# Exploring a nanobody interface on a RelE family toxin

Two helices, the loop between them and a bit of strand form the surface this nanobody covers on its target, a RelE family toxin from Bacteroidota. The site mixes hydrophobic side chains with polar and charged ones. Every structure and binding outcome here is computed, not measured.

Target sequence: MAYSISIAEVAENDIREAFLWYEEQKTNLGSLFGQHVSKAVESIQGNPLKTQIRYGNTRIFLLEKFPYGIHFRVNETKKHVLIVAVFHTSKDAESWTLRG

Starting nanobody: QVQLVESGGGLVQPGGSLRLSCAASGIDFSKSNVGWYRQAPGKQRELVARSILEILIIYADSVKGRFTISRDNDKSTVYLQMNSLKPEDTAVYYCNINYYPSGTSETADSWGQGTQVTVSS

Folding the sequences together gives this model.
């Protein structure tokens, strides 16, 4: 049984900002970033508990070809995944908790 | 082979509406990210809208609130509903799709041939 998934508004903004930044560097590079995000989301959705908790109740799935991690939480009772942030891997860990 | 066919362009007055369609074949459309770009004469091709599966939609700031991207996975088709059109929306509109070619783990993309949209009084 697959988990349902949603993206918090602030995480949508993270993806949009990264997407548009890459698109400014090269036509369609943002779209490639988006494709890697969607592949990662499918992987999370397929087995969200395989990824260990890294802070609070938040887990991090790293993208393969881009230096970004998808931060997400799992509600096991409702079988639901909430994506809470999409951060560049250089972002320091103390700033992660500001997203609550 | 991946094929993309755009339709729905034309001449329209300012404030008018058009709906573009892009039918895709030769791919698993449901697992592909689809979008629209446009290119005005003398300018570089620019993003208009992108649908990342069914979970996230990204619009260029210049079209947000006026344009709506949607997809029909059963028909392997992506749409662009364009409302409140302005002369600066005049361009050739291209659909673009990201996909995984059969037997590979690397992503690829394909472009349609484009459809002309002209907004003129």
């Amino acid at each position: 049984m697959a988990y349902s998934i949603s993206i918090a508004e602030v995480a949508e903004n993270d993806i949009r900002e990264a997407f548009l930044w890459y698109e400014e560097q090269k036509t369609n590079l943002g779209s490639l970033f988006g494709q890697h995000v969607s592949k990662a989301v499918e992987s999370i959705q397929g087995n969200p508990l395989k990824t260990q908790i890294r802070y609070g109740n938040t887990r991090i799935f790293l993208l393969e070809k881009f230096p970004y991690g998808i931060h997400f939480r799992v509600n096991e009772t409702k079988k639901h995944v909430l994506i809470v942030a999409v951060f560049h891997t250089s972002k320091d860990a103390e700033s992660w908790t500001l997203r609550g | 082979q991946v094929q993309l066919v755009e339709s729905g362009g034309g001449l329209v007055q300012p404030g008018g509406s058009l709906r573009l369609s892009c039918a895709a074949s030769g791919i698993d459309f449901s697992k592909s990210n689809v979008g629209w770009y446009r290119q005005a004469p003398g300018k570089q091709r620019e993003l208009v809208a992108r649908s990342i599966l069914e979970i996230l939609i990204i619009y260029a700031d210049s079209v947000k609130g006026r344009f709506t991207i949607s997809r029909d996975n059963d028909k392997s088709t992506v749409y662009l509903q364009m409302n409140s059109l302005k002369p600066e929306d005049t361009a050739v509109y291209y659909c673009n799709i990201n996909y995984y070619p059969s037997g590979t783990s690397e992503t690829a993309d394909s472009w349609g041939q484009g459809t002309q949209v002209t907004v003129s009084s």

Numbering runs sequentially along each chain, not by an antibody scheme. Each variant is built on and compared with the working design, the best so far.

## L53A and L56R

In the binder's CDR2 loop, L53 rests on target S38, and L56 on target E12 and I15. Changing them to alanine and arginine is predicted to diminish binding greatly. No reliable pose emerges, and neither change can be blamed alone. The starting nanobody remains the working design.

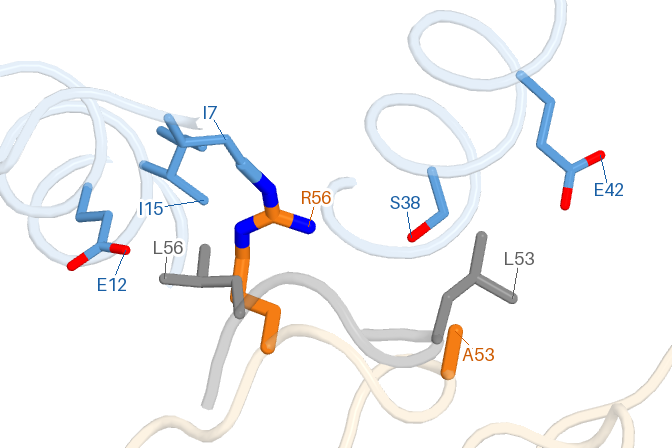
L53A and L56R near target E12, I15 and S38, with old side chains gray, new ones orange and target residues blue. In every panel, a dashed line is a polar contact in that particular model; only those that persist from model to model count as bonds in the text.

## L53T

Binder L53, against target S38, becomes threonine. Computed binding goes down. Threonine still touches S38, but binder N33 loses its hydrogen bonds to target G34 and S38, suggesting that leucine helps seat the neighboring polar contacts.

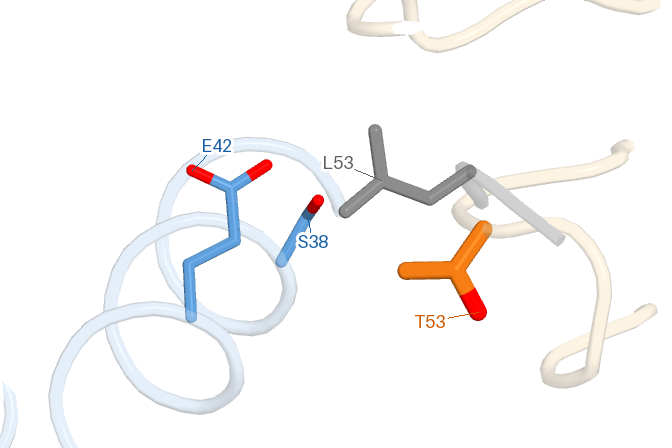
L53T beside target S38 and E42.

## Y59L

Leucine replaces CDR2 residue Y59, which has no lasting target contact. Predicted binding is about the same, so tyrosine stays. Leucine makes no steady contact either, which probably explains the tolerance.

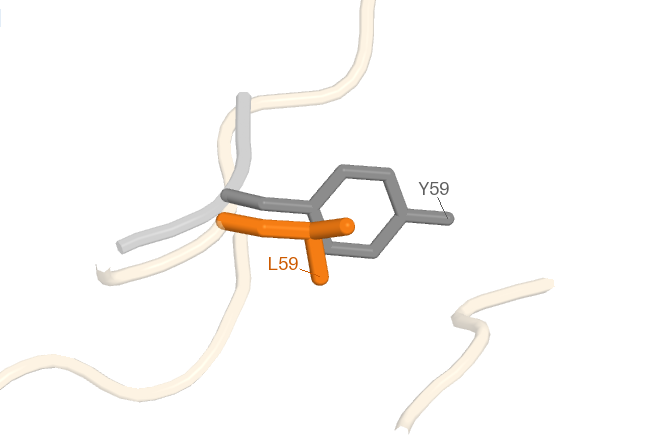
Y59L, with no target residue close enough to show.

## I52Y

I52 in CDR2 lies against target F19 and G34. Changing it to tyrosine brings a large predicted loss. The complex cannot be modelled with confidence, perhaps because the ring is too bulky for this space.

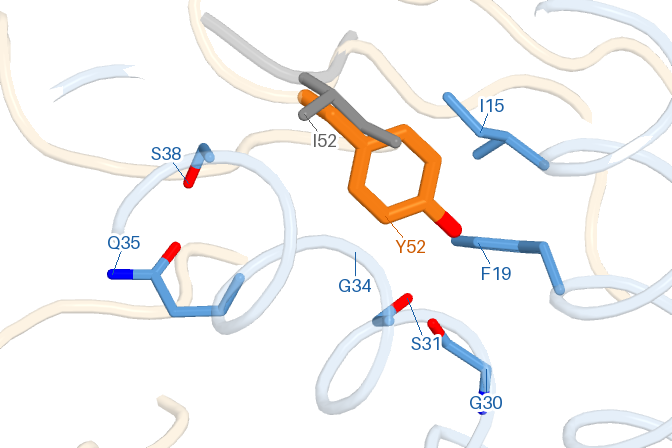
I52Y laid onto the earlier pose, near target F19 and G34.

## R50V and Y100N

R50 in CDR2 touches target F19 and hydrogen-bonds to target S31, while Y100 in CDR3 leans on target Q35 and K39. Changing them to valine and asparagine is predicted to boost binding, and this becomes the working design.

V50 keeps the F19 contact without bringing a charge, and N100 hydrogen-bonds to Q35 while still touching K39. Either could contribute.

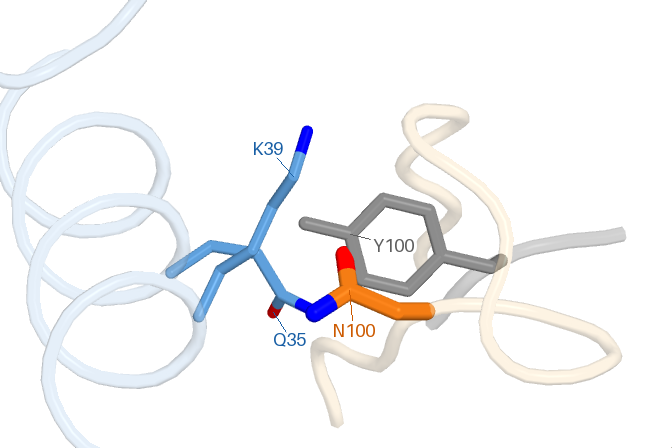
Y100N beside target Q35 and K39.

## N33L and I58T

N33 in CDR1 hydrogen-bonds to target S38 and the G34 backbone, and I58 in CDR2 covers target R16, F19 and L20. With leucine and threonine in their places, computed binding goes down sharply. L33 cannot make those side-chain bonds and T58 lets go of F19, so both are plausible causes.

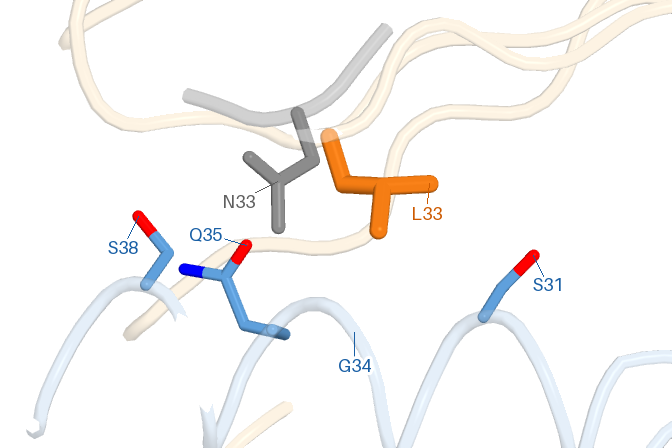
N33L among target S31, G34, Q35 and S38.

## L56K

Lysine replaces binder L56, which contacts target E12 and I15. The predicted loss is large. Lysine touches E12 but leaves I15, and binder I57 loses its backbone hydrogen bond to target R16. Hydrophobic contact seems more useful here than a positive charge near E12.

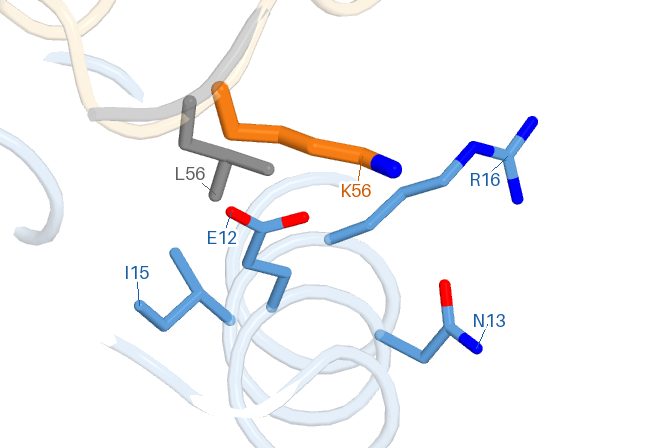
L56K near target E12, I15 and R16.

## L56F

The same leucine, on target E12 and I15, becomes phenylalanine. This is predicted to diminish binding, though less than lysine does. The ring keeps I15 and trades E12 for target I7, suggesting that shape matters as well as hydrophobicity.

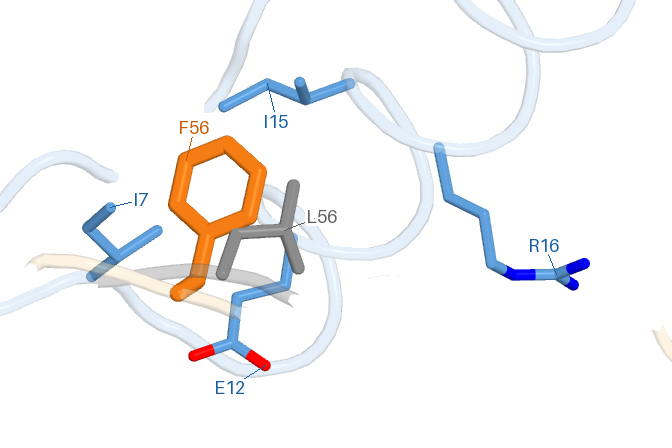
L56F near target I7, E12 and I15.

## N98Y and Y99R

In CDR3, N98 touches target Q35 and Y99 hydrogen-bonds to it through its backbone. With tyrosine and arginine there, computed binding holds about level, and neither is kept.

Y98 adds contacts with target N28 and S31, but R99 only grazes Q35 and binder S105 loses its bond to target K39. These effects may cancel.

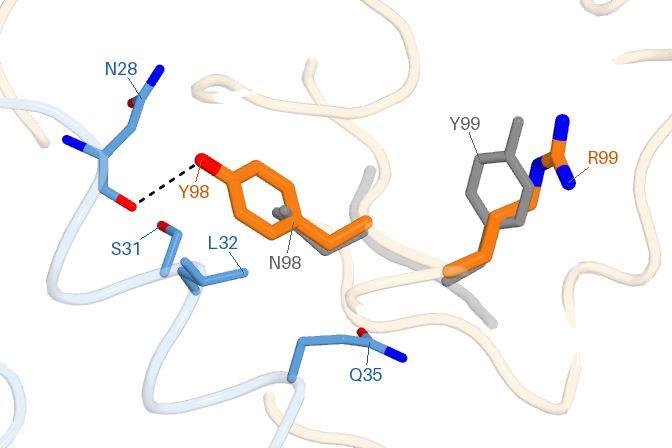
N98Y and Y99R near target N28, S31 and Q35.

## N96F

N96 in CDR3, which only brushes target N28 and S31, becomes phenylalanine. Computed binding goes up, and N96F joins R50V and Y100N in the working design. The ring merely skims S31, so direct contacts do not explain the gain.

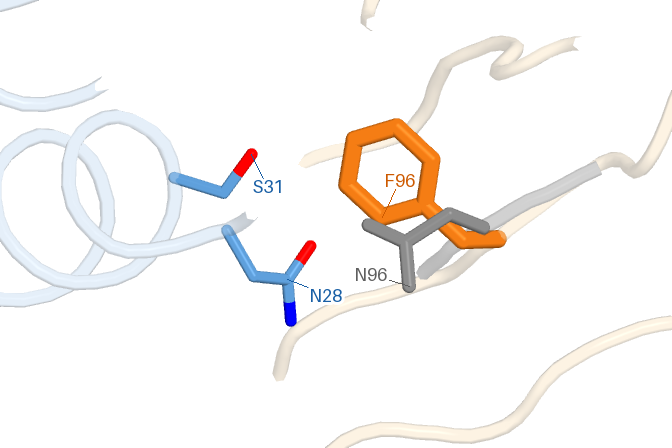
N96F beside target N28 and S31.

## V50R and N100Y

Binder V50 touches target F19, and binder N100 touches target K39. Restoring both starting residues brings a large predicted loss. The pose shifts, with R50 forming salt bridges to target E9 and E12 and Y100 landing on target R16. The original pair may fit poorly with F96 present.

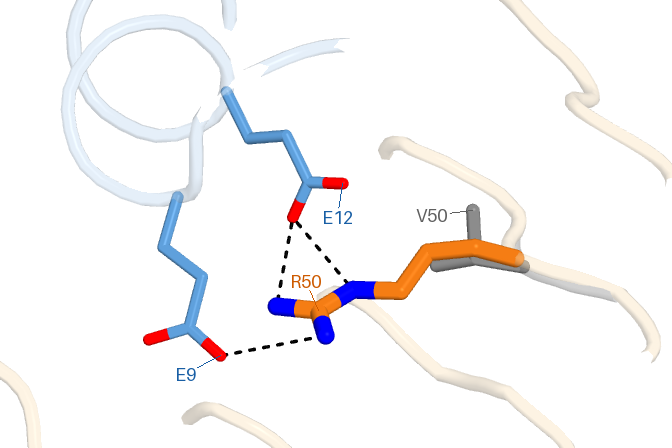
V50R near target E9 and E12, with the old binder laid onto the new pose.

## V50R

Now only binder V50, on target F19, reverts to arginine. Computed binding falls steeply, and no dependable pose is found. This isolates a preference for valine in the working design. Arginine does fit in the starting nanobody, so its long, charged side chain may conflict with the later changes.

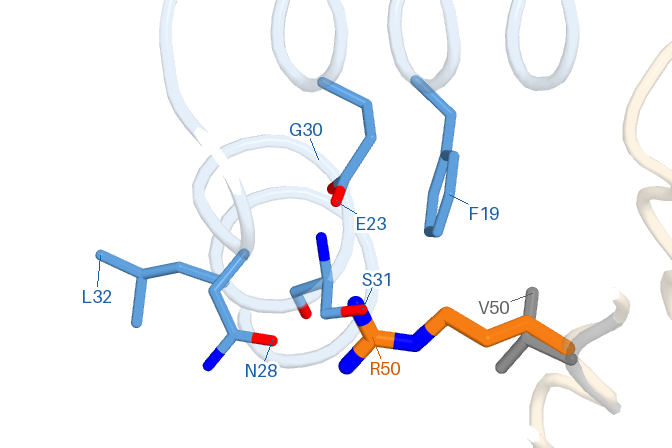
V50R laid onto the earlier pose, near target F19, E23 and S31.

## N33S

Serine replaces binder N33, the hydrogen-bond partner of target G34 and S38. The change is predicted to diminish binding greatly. S33 bonds to target Q35 instead, while binder Y99 and A108 lose their backbone bonds to that residue. Polarity alone appears insufficient without asparagine's reach.

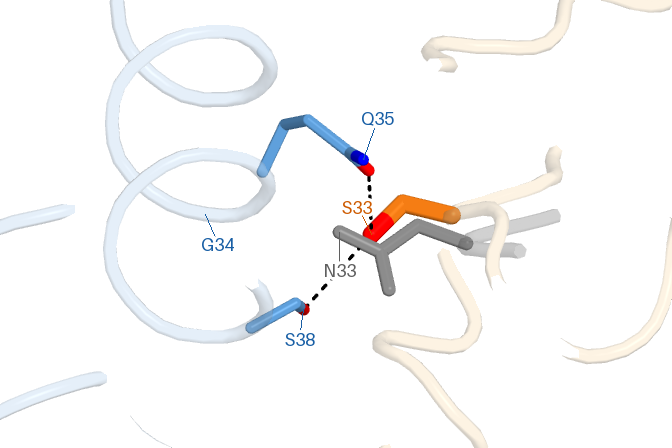
N33S beside target G34, Q35 and S38.

## L53N

Binder L53 sits on target S38 and here becomes asparagine. Computed binding goes far down. N53 hardly reaches S38, and together with the threonine variant this suggests that the spot suits a larger nonpolar side chain.

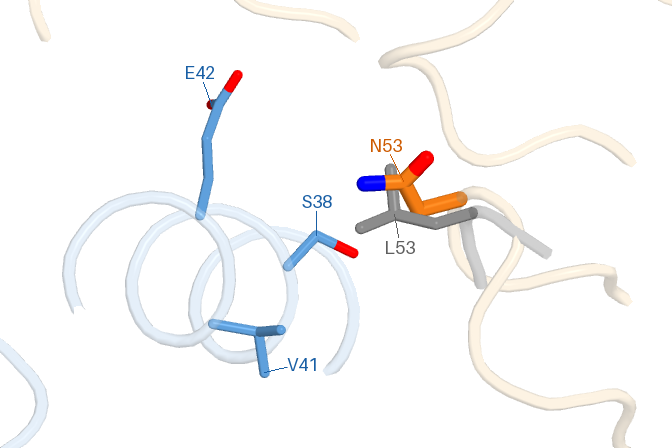
L53N near target S38, V41 and E42.

## S105G

S105 in CDR3 makes a backbone hydrogen bond to target K39. Changing it to glycine leaves predicted binding essentially unchanged, and serine stays. The bond survives, as expected for one that needs no binder side chain.

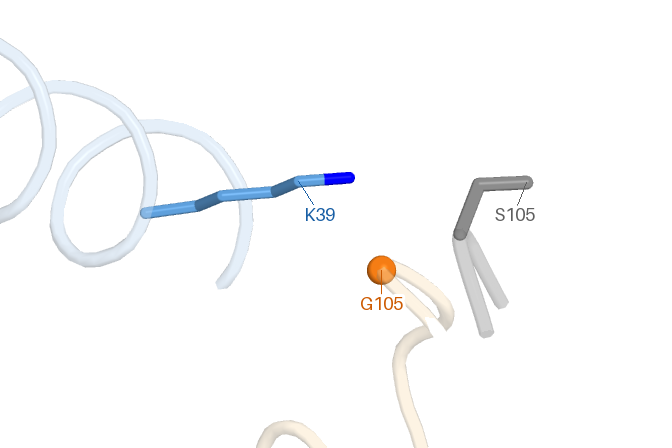
S105G beside target K39.

## N33I

Isoleucine takes the place of binder N33, which bonds to target G34 and S38. A large predicted loss follows. I33 lies against target G34 and Q35, but nonpolar contact apparently cannot replace the amide's hydrogen bonds.

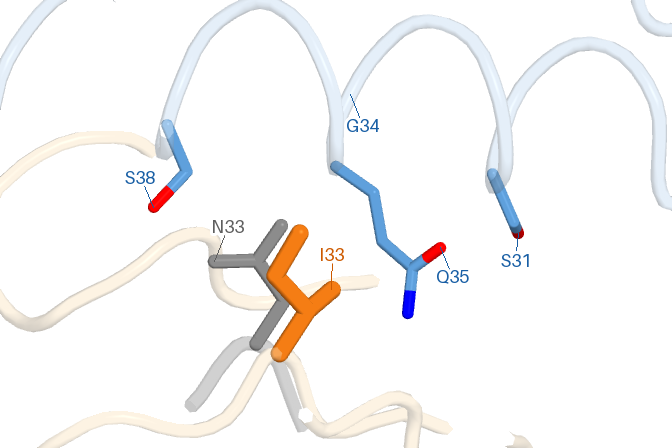
N33I among target S31, G34, Q35 and S38.

## F96W

Binder F96, in faint contact with target S31, grows into tryptophan. Computed binding drops sharply. W96 presses on target S31 and Q35, while binder N33 loses its bond to target G34, and binder Y99 and A108 lose theirs to Q35. The bigger ring probably displaces its neighbors.

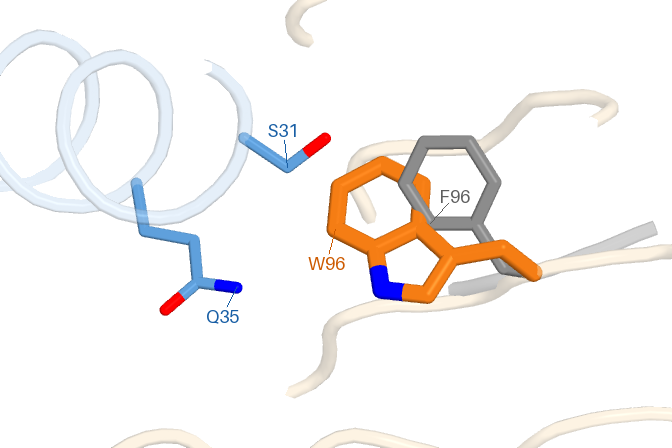
F96W beside target S31 and Q35.

## I55Y and L56R

In CDR2, I55 meets target V41, and L56 meets target E12 and I15. Tyrosine and arginine at these positions are predicted to diminish binding severely. R56 forms a salt bridge with E12 but leaves I15, and Y55 finds no steady partner. The charge pair seems unable to offset the lost hydrophobic contacts.

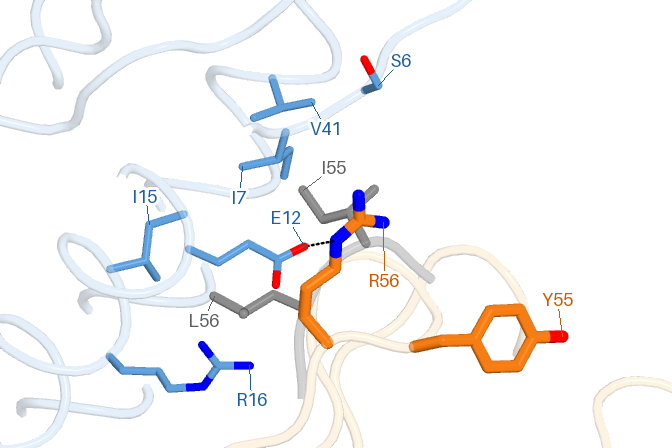
I55Y and L56R near target E12, I15 and V41.

## N33T and V50L

Binder N33, bonded to target G34 and S38, becomes threonine, and binder V50, on target F19, becomes leucine. The result is a large predicted loss. L50 retains F19, whereas T33 scarcely reaches either partner. The other position 33 variants point toward threonine as the cause, but V50L is not tested alone.

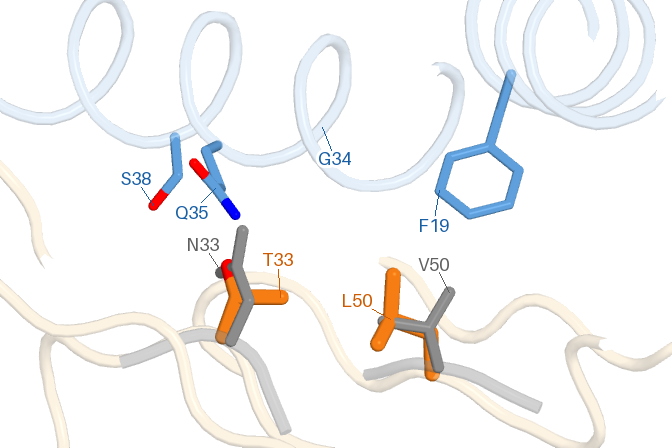
N33T and V50L near target F19, G34 and S38.

## The design with R50V, N96F and Y100N

The best design overall carries these three changes and shows a large predicted gain over the start, with a confidently modelled interface.

Final sequence: QVQLVESGGGLVQPGGSLRLSCAASGIDFSKSNVGWYRQAPGKQRELVAVSILEILIIYADSVKGRFTISRDNDKSTVYLQMNSLKPEDTAVYYCFINYNPSGTSETADSWGQGTQVTVSS

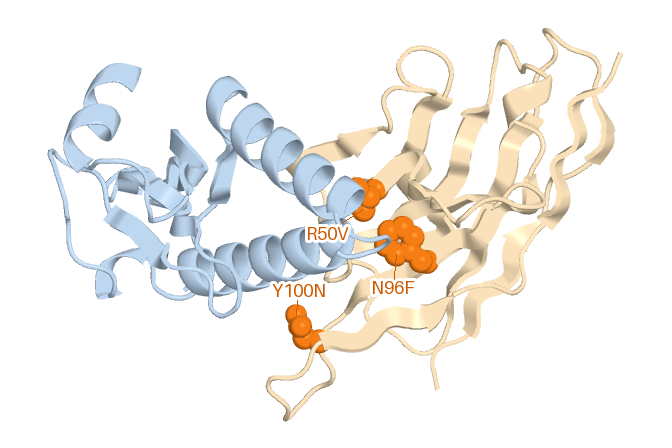
The final complex, with the target pale blue, the binder pale orange and the R50V, N96F and Y100N side chains as orange spheres.

## What this target wants from a binder

The predictions favor aliphatic side chains across CDR2. Binder V50, I52 and I58 gather around target F19 with framework L47, while binder L53, I55 and L56 cover target S38, V41 and I15, respectively.

Beside that patch, they favor precise hydrogen bonding. Asparagine at binder position 33 links target G34 and S38, framework Y37 engages target E23, N28 and S31, and the CDR3 backbone holds target Q35 and K39. Phenylalanine is the preferred residue of those tried at binder position 96, while the benefit of N100 is never isolated.

On the binder, the predictions argue against replacing N33, putting polar residues at 53, adding positive charge at 50 or 56, and using bulkier side chains at 52, 56 or 96. Added contacts are not expected to help when they cost the existing hydrogen bonds or hydrophobic fit.